Scientist: The target is 7-carboxy-7-deazaguanine synthase from Clostridium.

Target sequence: MPQRTYIKEIFKSIQGEAEYVGYEQIFVRFIGCNIKCNYCDTDIDRCEEVTVYKNWDSKDYKTLRNPLDSAGLIKIIKELDAEERVHSISLTGGEPLINIDFLKEFLPEFKKVCSTKVFLETNGILHEELHSIAKYVDIVSMDLKLASYLRNRENFIPQHSEFLNECIENNIATYVKIVLDDNFSLEELNNYLDVVEPYKHKVNVYIQPMMDGDKMLISSQKLKLAFDCCREININVRIIPQIHKMLCLN

Starting minibinder: HDDNDEERERLERQMERVAEEMQRAAEENPDDEQFEALMKRFAKLFRKYFKLRRADDDDEARRRRRRRN

This is the structural model for those sequences.
């Protein structure tokens, strides 16, 4: 039986975050996540239809039944980008890698019929799942999730280390994102930056100010402190806002 | 060069310059008002860029429908 998965929405748009800001992508938003409340039957079952937007912020959309198989997803991607103009497809959502059984079928089939790059947006925890599909992934956007920002305060430093190592060993173009508000501690941030330090010559770090609409939830002084932490260990660091939040809320 | 390509390249250069200014502000002289203004300027440039790219997509979709008929 073909593997099937639940997808919330599919749309062509412009990446608004981090290293690939401005790149045209098809976004595939999976449902579910491994680090928040994972009540699969509650959250997933409420999305009986996939929403496919024909253009970016328009109301021109259609709906299809969930779950989708690989052939169904490939058909939609080809319809949205028949001339292969997009830079990549972005696998995003909560956490795409919880859908690993689907991805293990989909990605080989996708690569047979499209030359489009595969872009994975991930919280960087499920390293064993990444290992099983790494040869099909061209680009990774990896979050570092500081424990103080998680509901259960779980420390994922070991998992982040294994995940980043897997990315680099497979020559995946990789960058790291860290979202911060005013409440981070320098000690905790430095512990997480130690994950990146062995790979600083290959991996850029993006500090993203946490936003409430167009208002920054981090002072510029704390933002500079985070930036200085990266510089002290020679991590190449950038600061870029969460553009999609600034545009969509207004 | 057509006019859309030139405007696209101009917006890309402007966004890059603002990003460099945000970088320098974080490195040298943190000021909440200055930094927020730079972020807002970057977002406005990106909105213009987004609209330009959306208009190109709409035009291409219309050409594809005409070719199918």
């Amino acid at each position: 039986m073909p593997q099937r998965t639940y997808i919330k929405e599919i749309f062509k748009s412009i990446q608004g975050e981090a290293e690939y800001v401005g790149y045209e992508q098809i976004f595939v938003r999976f449902i579910g996540c491994n680090i928040k409340c994972n009540y699969c039957d509650t959250d997933i079952d409420r999305c009986e239809e996939v929403t496919v937007y024909k253009n970016w912020d328009s109301k021109d959309y259609k709906t299809l039944r969930n779950p989708l198989d690989s052939a169904g997803l490939i058909k939609i991607i080809k319809e949205l980008d028949a001339e292969e103009r997009v830079h990549s497809i972005s696998l995003t959502g909560g956490e795409p890698l919880i859908n690993i059984d689907f991805l293990k079928e989909f990605l080989p089939e996708f690569k047979k019929v499209c030359s489009t790059k595969v872009f994975l947006e991930t919280n960087g925890i499920l390293h064993e799942e990444l290992h099983s599909i790494a040869k099909y992934v061209d680009i990774v956007s990896m979050d570092l999730k500081l424990a103080s920002y998680l509901r259960n305060r779980e420390n994922f430093i070991p998992q982040h280390s294994e995940f980043l190592n897997e990315c680099i060993e497979n020559n995946i173009a990789t960058y790291v994102k860290i979202v911060l508000d005013d409440n981070f501690s320098l000690e905790e941030l430095n512990n997480y930056l130690d994950v990146v330090e062995p790979y600083k010559h290959k991996v850029n770090v993006y500090i993203q100010p946490m936003m409430d609409g167009d208002k920054m939830l981090i002072s510029s002084q704390k933002l500079k402190l985070a930036f200085d932490c990266c510089r002290e260990i020679n991590i190449n660091v950038r600061i870029i806002p969460q553009i999609h939040k600034m545009l969509c809320l207004n | 060069h057509d006019d859309n390509d030139e405007e696209r390249e101009r917006l890309e250069r402007q966004m890059e310059r603002v990003a460099e200014e945000m970088q320098r502000a974080a490195e040298e002289n943190p000021d909440d008002e200055q930094f927020e203004a730079l972020m807002k300027r970057f977002a406005k440039l990106f909105r213009k860029y987004f609209k330009l790219r959306r208009a190109d997509d709409d035009d291409e979709a219309r050409r594809r429908r005409r070719r199918r008929n």

All structures and binding changes here are computed predictions, not measurements.

Would F50L be a step backward for this binder?

Colleague: No, the prediction is more like standing still. F50, in the binder's second helix, rests against the target's I14 and W56, and leucine reaches both. A few neighboring contacts shift, but a smaller hydrophobic side chain seems to suffice. The starting design remains our template.

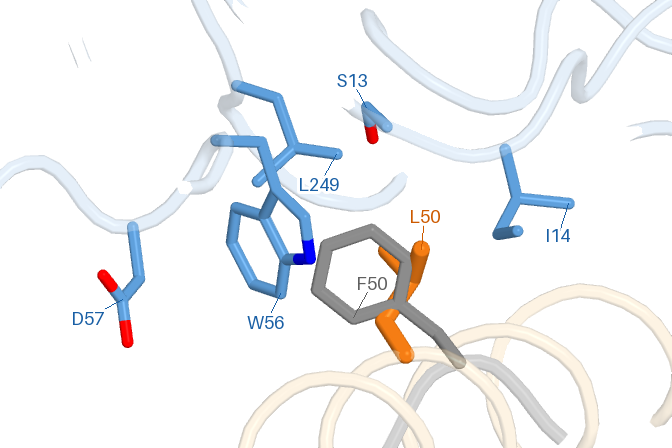
F50L near target I14 and W56, with the old side chain in gray, the new one in orange and target residues in blue. Each close-up shows one of several predicted models, with close polar atoms joined by dashes; only those that persist from model to model count as bonds in the text.

Scientist: If you tried R53W, what outcome would you anticipate?

Colleague: An improvement in predicted binding. In the second helix, R53 touches the target's I14 and W56 and forms a salt bridge with its E24. Tryptophan keeps those partners, trades the bridge for a hydrogen bond and adds target K12 and S13. Its broad ring probably covers these strand residues better while still offering a hydrogen bond donor. R53W joins the template.

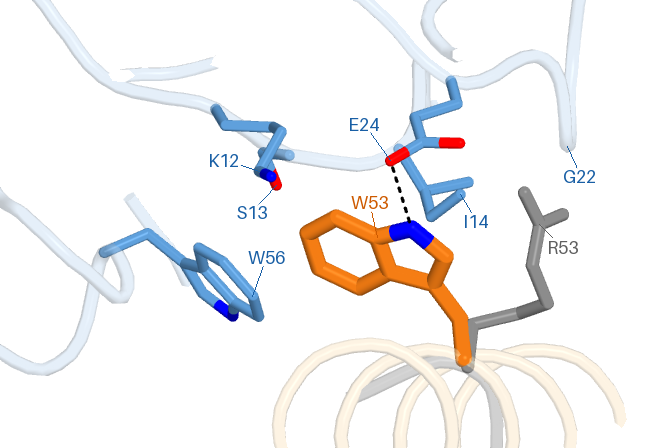
R53W with target K12, S13, I14, E24 and W56.

Scientist: Does F46N strengthen binding to the target?

Colleague: No, predicted binding gets much weaker, and the mutant has no reliable placement on the target. From the second helix, F46 lies against target I14, Q15, G16, V21 and I243. A small polar amide is presumably a poor substitute for a ring on this largely nonpolar patch.

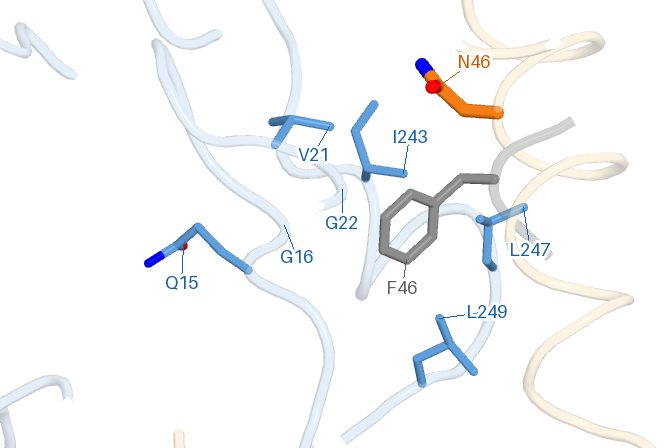
F46N with target Q15, G16, V21 and I243.

Scientist: Evaluate A26Q+F42M: better binder, worse binder, or equivalent?

Colleague: A far worse binder by prediction, with no dependable docking. In the first helix, A26 touches target F227 and makes a backbone hydrogen bond to K224, while F42 in the second meets target I243. Glutamine may be too long or polar, or methionine may miss the ring's shape; the pair doesn't tell us which.

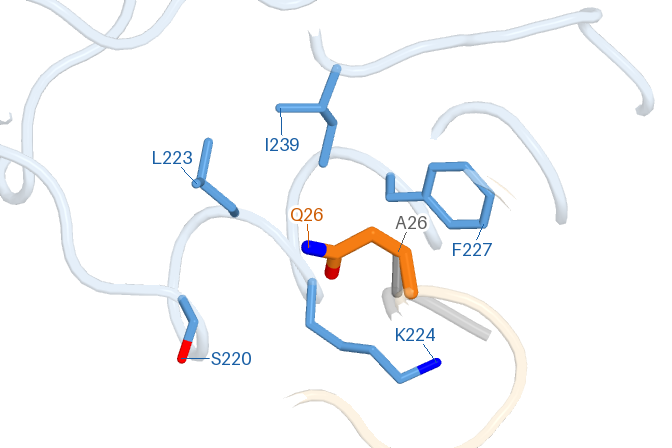
A26Q with target L223, K224 and F227.

Scientist: Would K40P be preferred over the template for engaging the target?

Colleague: No, the template is expected to bind far better, and the mutant's position is uncertain. K40 forms a salt bridge with target D214. Proline removes that charge and, lacking a backbone NH, probably disrupts the second helix, which carries much of the interface.

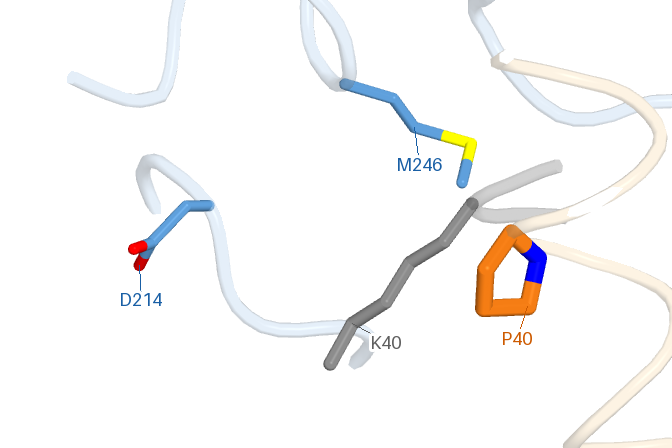
K40P with target D214 and M246.

Scientist: Would you classify R64D as affinity-enhancing, affinity-reducing, or neutral?

Colleague: Neutral, as modelled. R64, late in the second helix, only grazes target E83. Aspartate gains a salt bridge with target R85 but sits near E83's like charge, so attraction and repulsion may cancel. The template keeps R64.

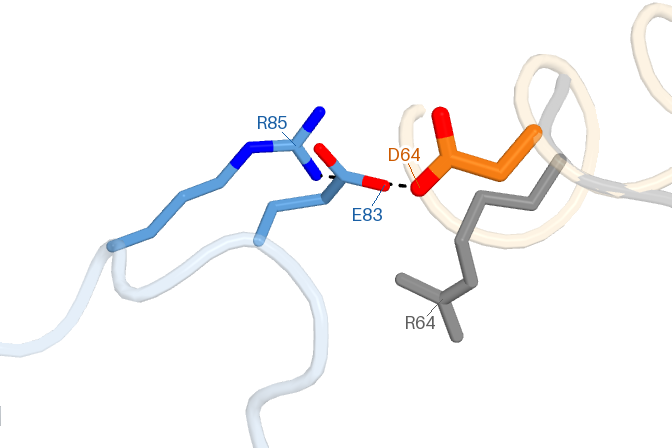
R64D with target E83 and R85.

Scientist: Would Q23I+D31Y+W53V+D58L set the binder back?

Colleague: Yes, predicted binding worsens sharply, and no convincing arrangement emerges. In the template, Q23 in the first helix touches target F227, while D31 in the loop and D58 in the second helix just brush target S220 and N55, respectively. Valine could neither span W53's broad patch nor hydrogen bond to target E24, making it a plausible culprit, though the other changes may contribute.

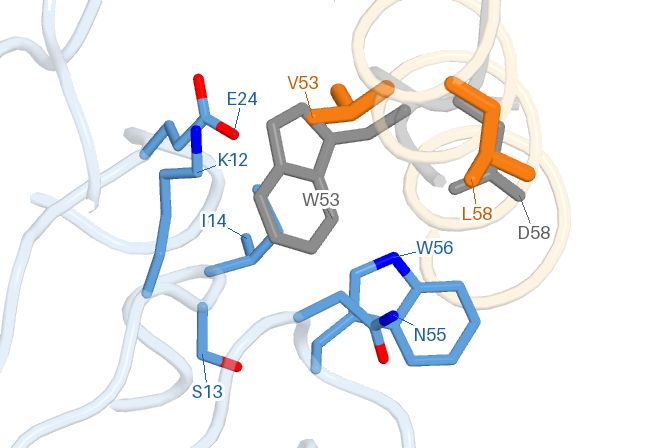
W53V and D58L with target K12, I14, E24, N55 and W56.

Scientist: What would you anticipate from E27Y+A43Y?

Colleague: A steep predicted decline, without a trustworthy bound structure. E27, in the first helix, lies against target F227 and forms a salt bridge with R231. A43, in the second, nestles against target M246 and L247. One tyrosine gives up a charge pair and the other may crowd a close fit, and either could be responsible.

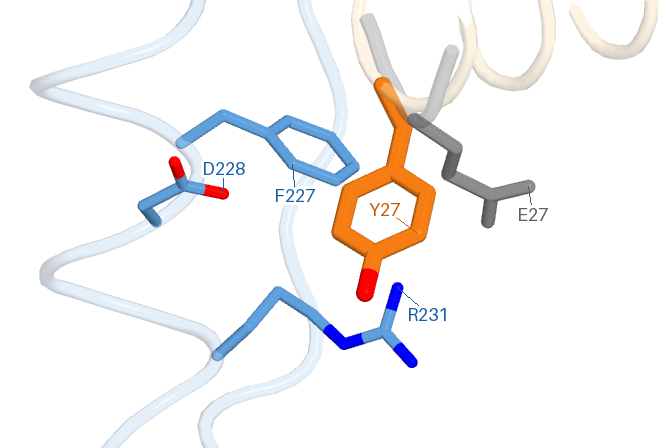
E27Y with target F227, D228 and R231.

Scientist: Does P30Q+D31N+E36K+R67E strengthen binding?

Colleague: No, computed binding gets weaker. P30, in the loop between the helices, fits against target S220 and K224, with backbone hydrogen bonds to S220 and Q221. Glutamine keeps only the bond to S220, and binder D32 loses its own backbone bond there. The other changed positions have little target contact before or after, so I suspect the loop has loosened, although that isn't isolated.

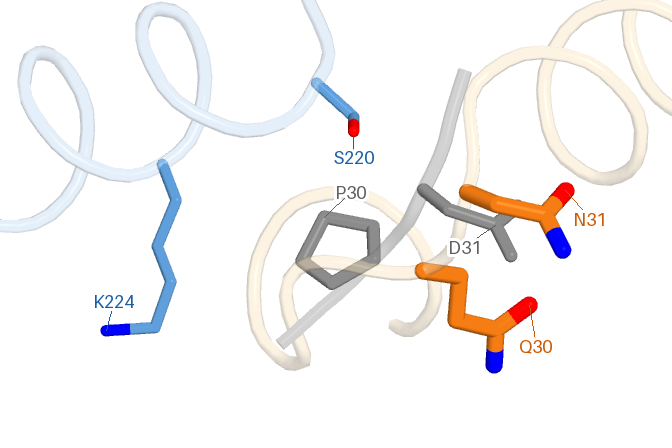
P30Q and D31N with target S220 and K224.

Scientist: How does A26V+K40R rate: better, worse, or equivalent?

Colleague: A better binder, the prediction says. Valine keeps alanine's contact with target F227 and also presses against L223 and K224, while arginine preserves the salt bridge to target D214. The binder's loop gains some contacts around target S219 to Q221, though others are lost. A compact hydrophobic group filling spare room at 26 could explain the gain, but the changes share the credit. Both enter the template.

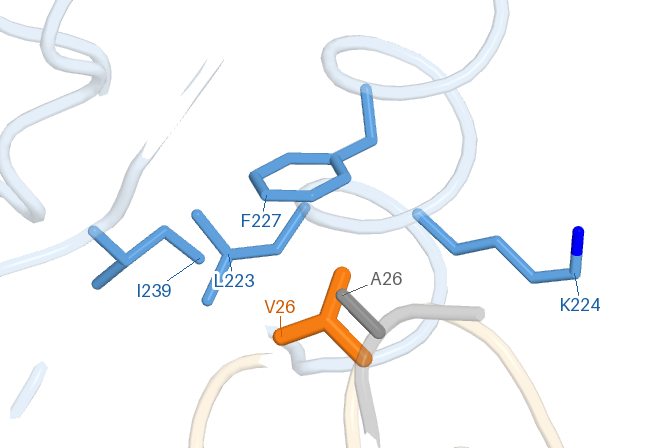
A26V with target L223, K224, F227 and I239.

Scientist: Would Q23N+M39F be preferred over the template?

Colleague: No, neither is predicted to bind better. Q23 now hydrogen bonds to the target backbone at V237 and I239, and the shorter asparagine keeps only the I239 bond. At 39, in the second helix, phenylalanine retains methionine's contacts with target M211, M216 and P241 and adds M246. Both changes may be tolerated, or they may offset each other. The template stands.

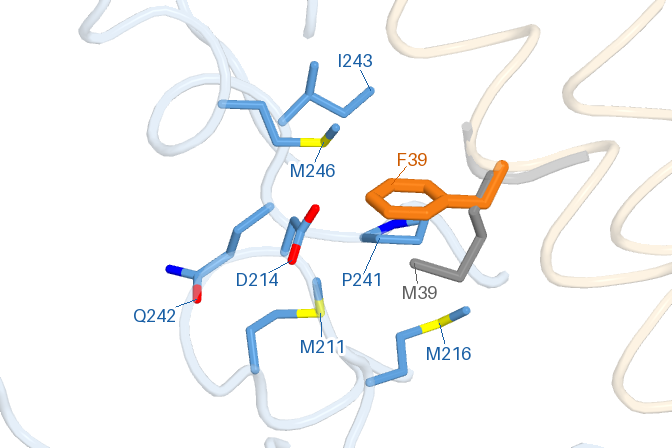
M39F with target M211, M216, P241 and M246.

Scientist: How would you classify P30Q+A43F+E60D+R64H for affinity?

Colleague: Strongly affinity-reducing in the prediction. Glutamine again loses proline's snug fit against target S220 and K224, and binder D31 loses its backbone bond to S220. Phenylalanine at 43 touches the same target residues as alanine, I243 and M246, so its bulk finds no new partner. Positions 60 and 64 end up with little or no contact. The loop and crowding at 43 are both suspects.

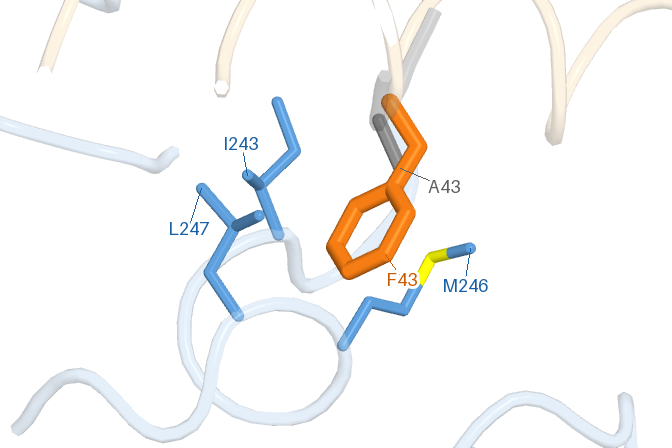
A43F with target I243, M246 and L247.

Scientist: Would E60R be a step backward?

Colleague: No, predicted binding holds about level. E60, late in the second helix, sits near the like charge of target E83. Arginine forms a salt bridge with target E24 but approaches the positive K12 and R85. This mixed patch seems to offer either charge a drawback, and the template keeps E60.

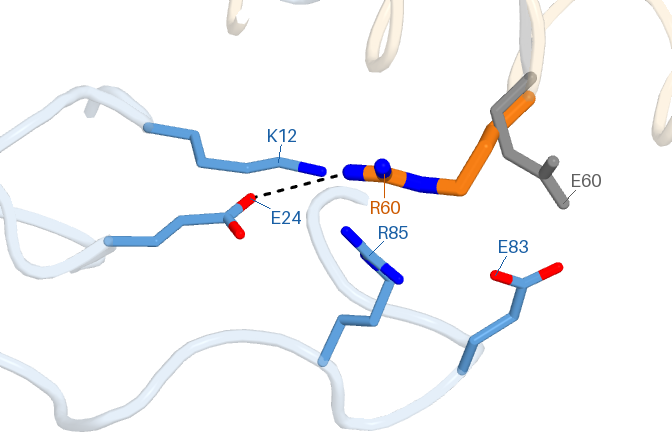
E60R with target K12, E24, E83 and R85.

Scientist: If you tried M39F+W53Y+D58A+E60Y, what would you expect?

Colleague: A decline in modelled binding. Tyrosine at 53 keeps only target I14, losing tryptophan's wider coverage and its hydrogen bond to E24. Phenylalanine at 39 misses target P241 this time, alanine at 58 gives up a salt bridge with target K54, and tyrosine at 60 finds no stable partner. The losses are too scattered to blame one change.

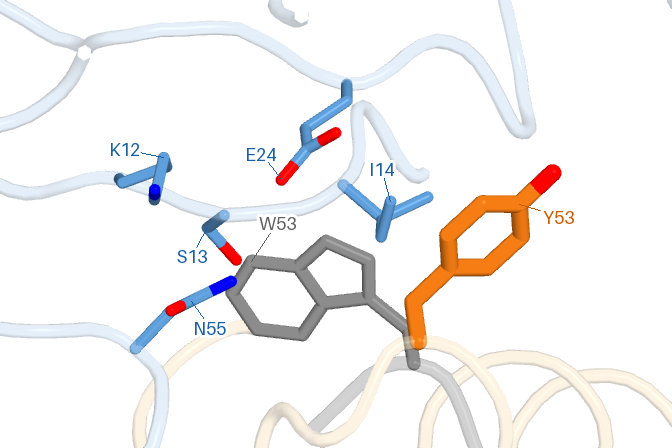
W53Y with target K12, S13, I14, E24 and N55.

Scientist: Does Q23R+A43G+W53Y+R67K make binding stronger?

Colleague: No, it is predicted to get far weaker. Arginine at 23 loses the hydrogen bonds to the target backbone at V237 and I239. Glycine gives up alanine's contacts with target I243 and M246 and may destabilize the helix, while lysine at 67 drops a salt bridge with target E83. Tyrosine does hydrogen bond to target E24 and N55 here, but still misses K12 and S13. Several losses probably add up.

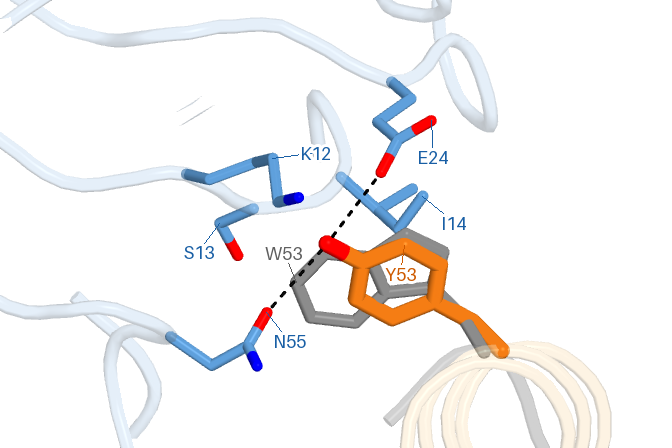
W53Y with target K12, S13, I14, E24 and N55.

Scientist: Evaluate E12Y+M15A+M22I+E36N: better, worse, or equivalent?

Colleague: A better binder, as computed. In the first helix, E12 has no lasting target contact, whereas tyrosine reaches the backbone of target V21 with a hydrogen bond. Binder E16 and E20 also gain salt bridges to target R238. Position 15 stays clear of the target, 36 still skims target M216, and isoleucine at 22 loses methionine's contact with target P241. A better anchored first helix may outweigh that and other lost contacts, though no change is tested alone. All four go into the template.

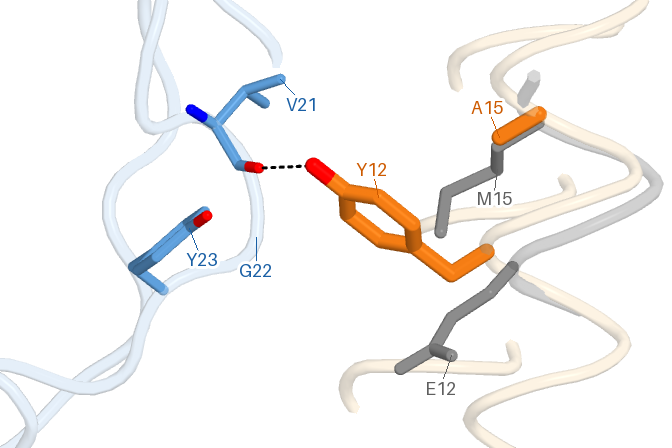
E12Y and M15A with target V21, G22 and Y23.

Scientist: Would F42Q+K44E be preferred over the template?

Colleague: No, the template is predicted to bind better. F42 covers the target's hydrophobic I240, P241 and I243, while glutamine reaches only I243. Nearby in the second helix, K44 hardly meets target L247, and glutamate makes no stable contact. Binder E20 also loses its bridge to target R238. Losing the ring is the likelier cause, though not a proven one.

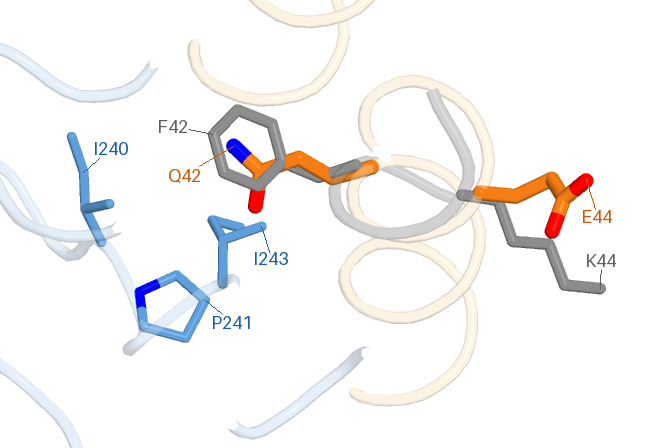
F42Q and K44E with target I240, P241 and I243.

Scientist: Which design comes out best overall?

Colleague: The one carrying E12Y+M15A+M22I+A26V+E36N+K40R+R53W. It is predicted to bind far better than the start, with a confidently modelled interface.

Final sequence: HDDNDEERERLYRQAERVAEEIQRAVEENPDDEQFNALMRRFAKLFRKYFKLWRADDDDEARRRRRRRN

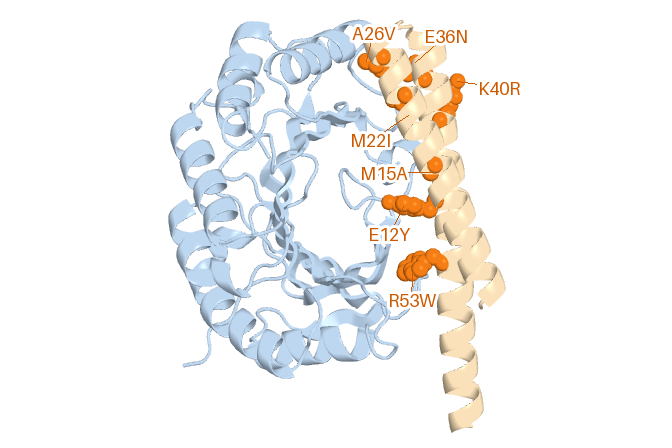
The final complex, with the target in pale blue, the binder in pale orange and side chains that differ from the start as orange spheres.

Scientist: So what does this target want from a binder?

Colleague: The predictions favor a hydrophobic face on the second helix, with F35, M39, F42 and F46 meeting the target surface around M216, P241, I243 and V21. Position 50 accepts phenylalanine or leucine. The clearest single gain is tryptophan at 53, which covers target K12 to I14 and hydrogen bonds to E24.

On the first helix, the favored design has a compact hydrophobic residue at 26, an amide at 23 and tyrosine at 12 bonding to the target backbone, and glutamates at 16, 20 and 27 facing target R238 and R231. In the loop region, P30, D31 and D32 hold the area around target S220.

The predictions argue against a small polar residue at 46 and proline at 40. With less certainty, since the changes come in groups, they favor keeping P30, F42 and W53, and avoiding aromatic rings or glycine in place of A43. Reversing the charge at 60 or 64 brings no predicted gain, probably because the target offers both charges there.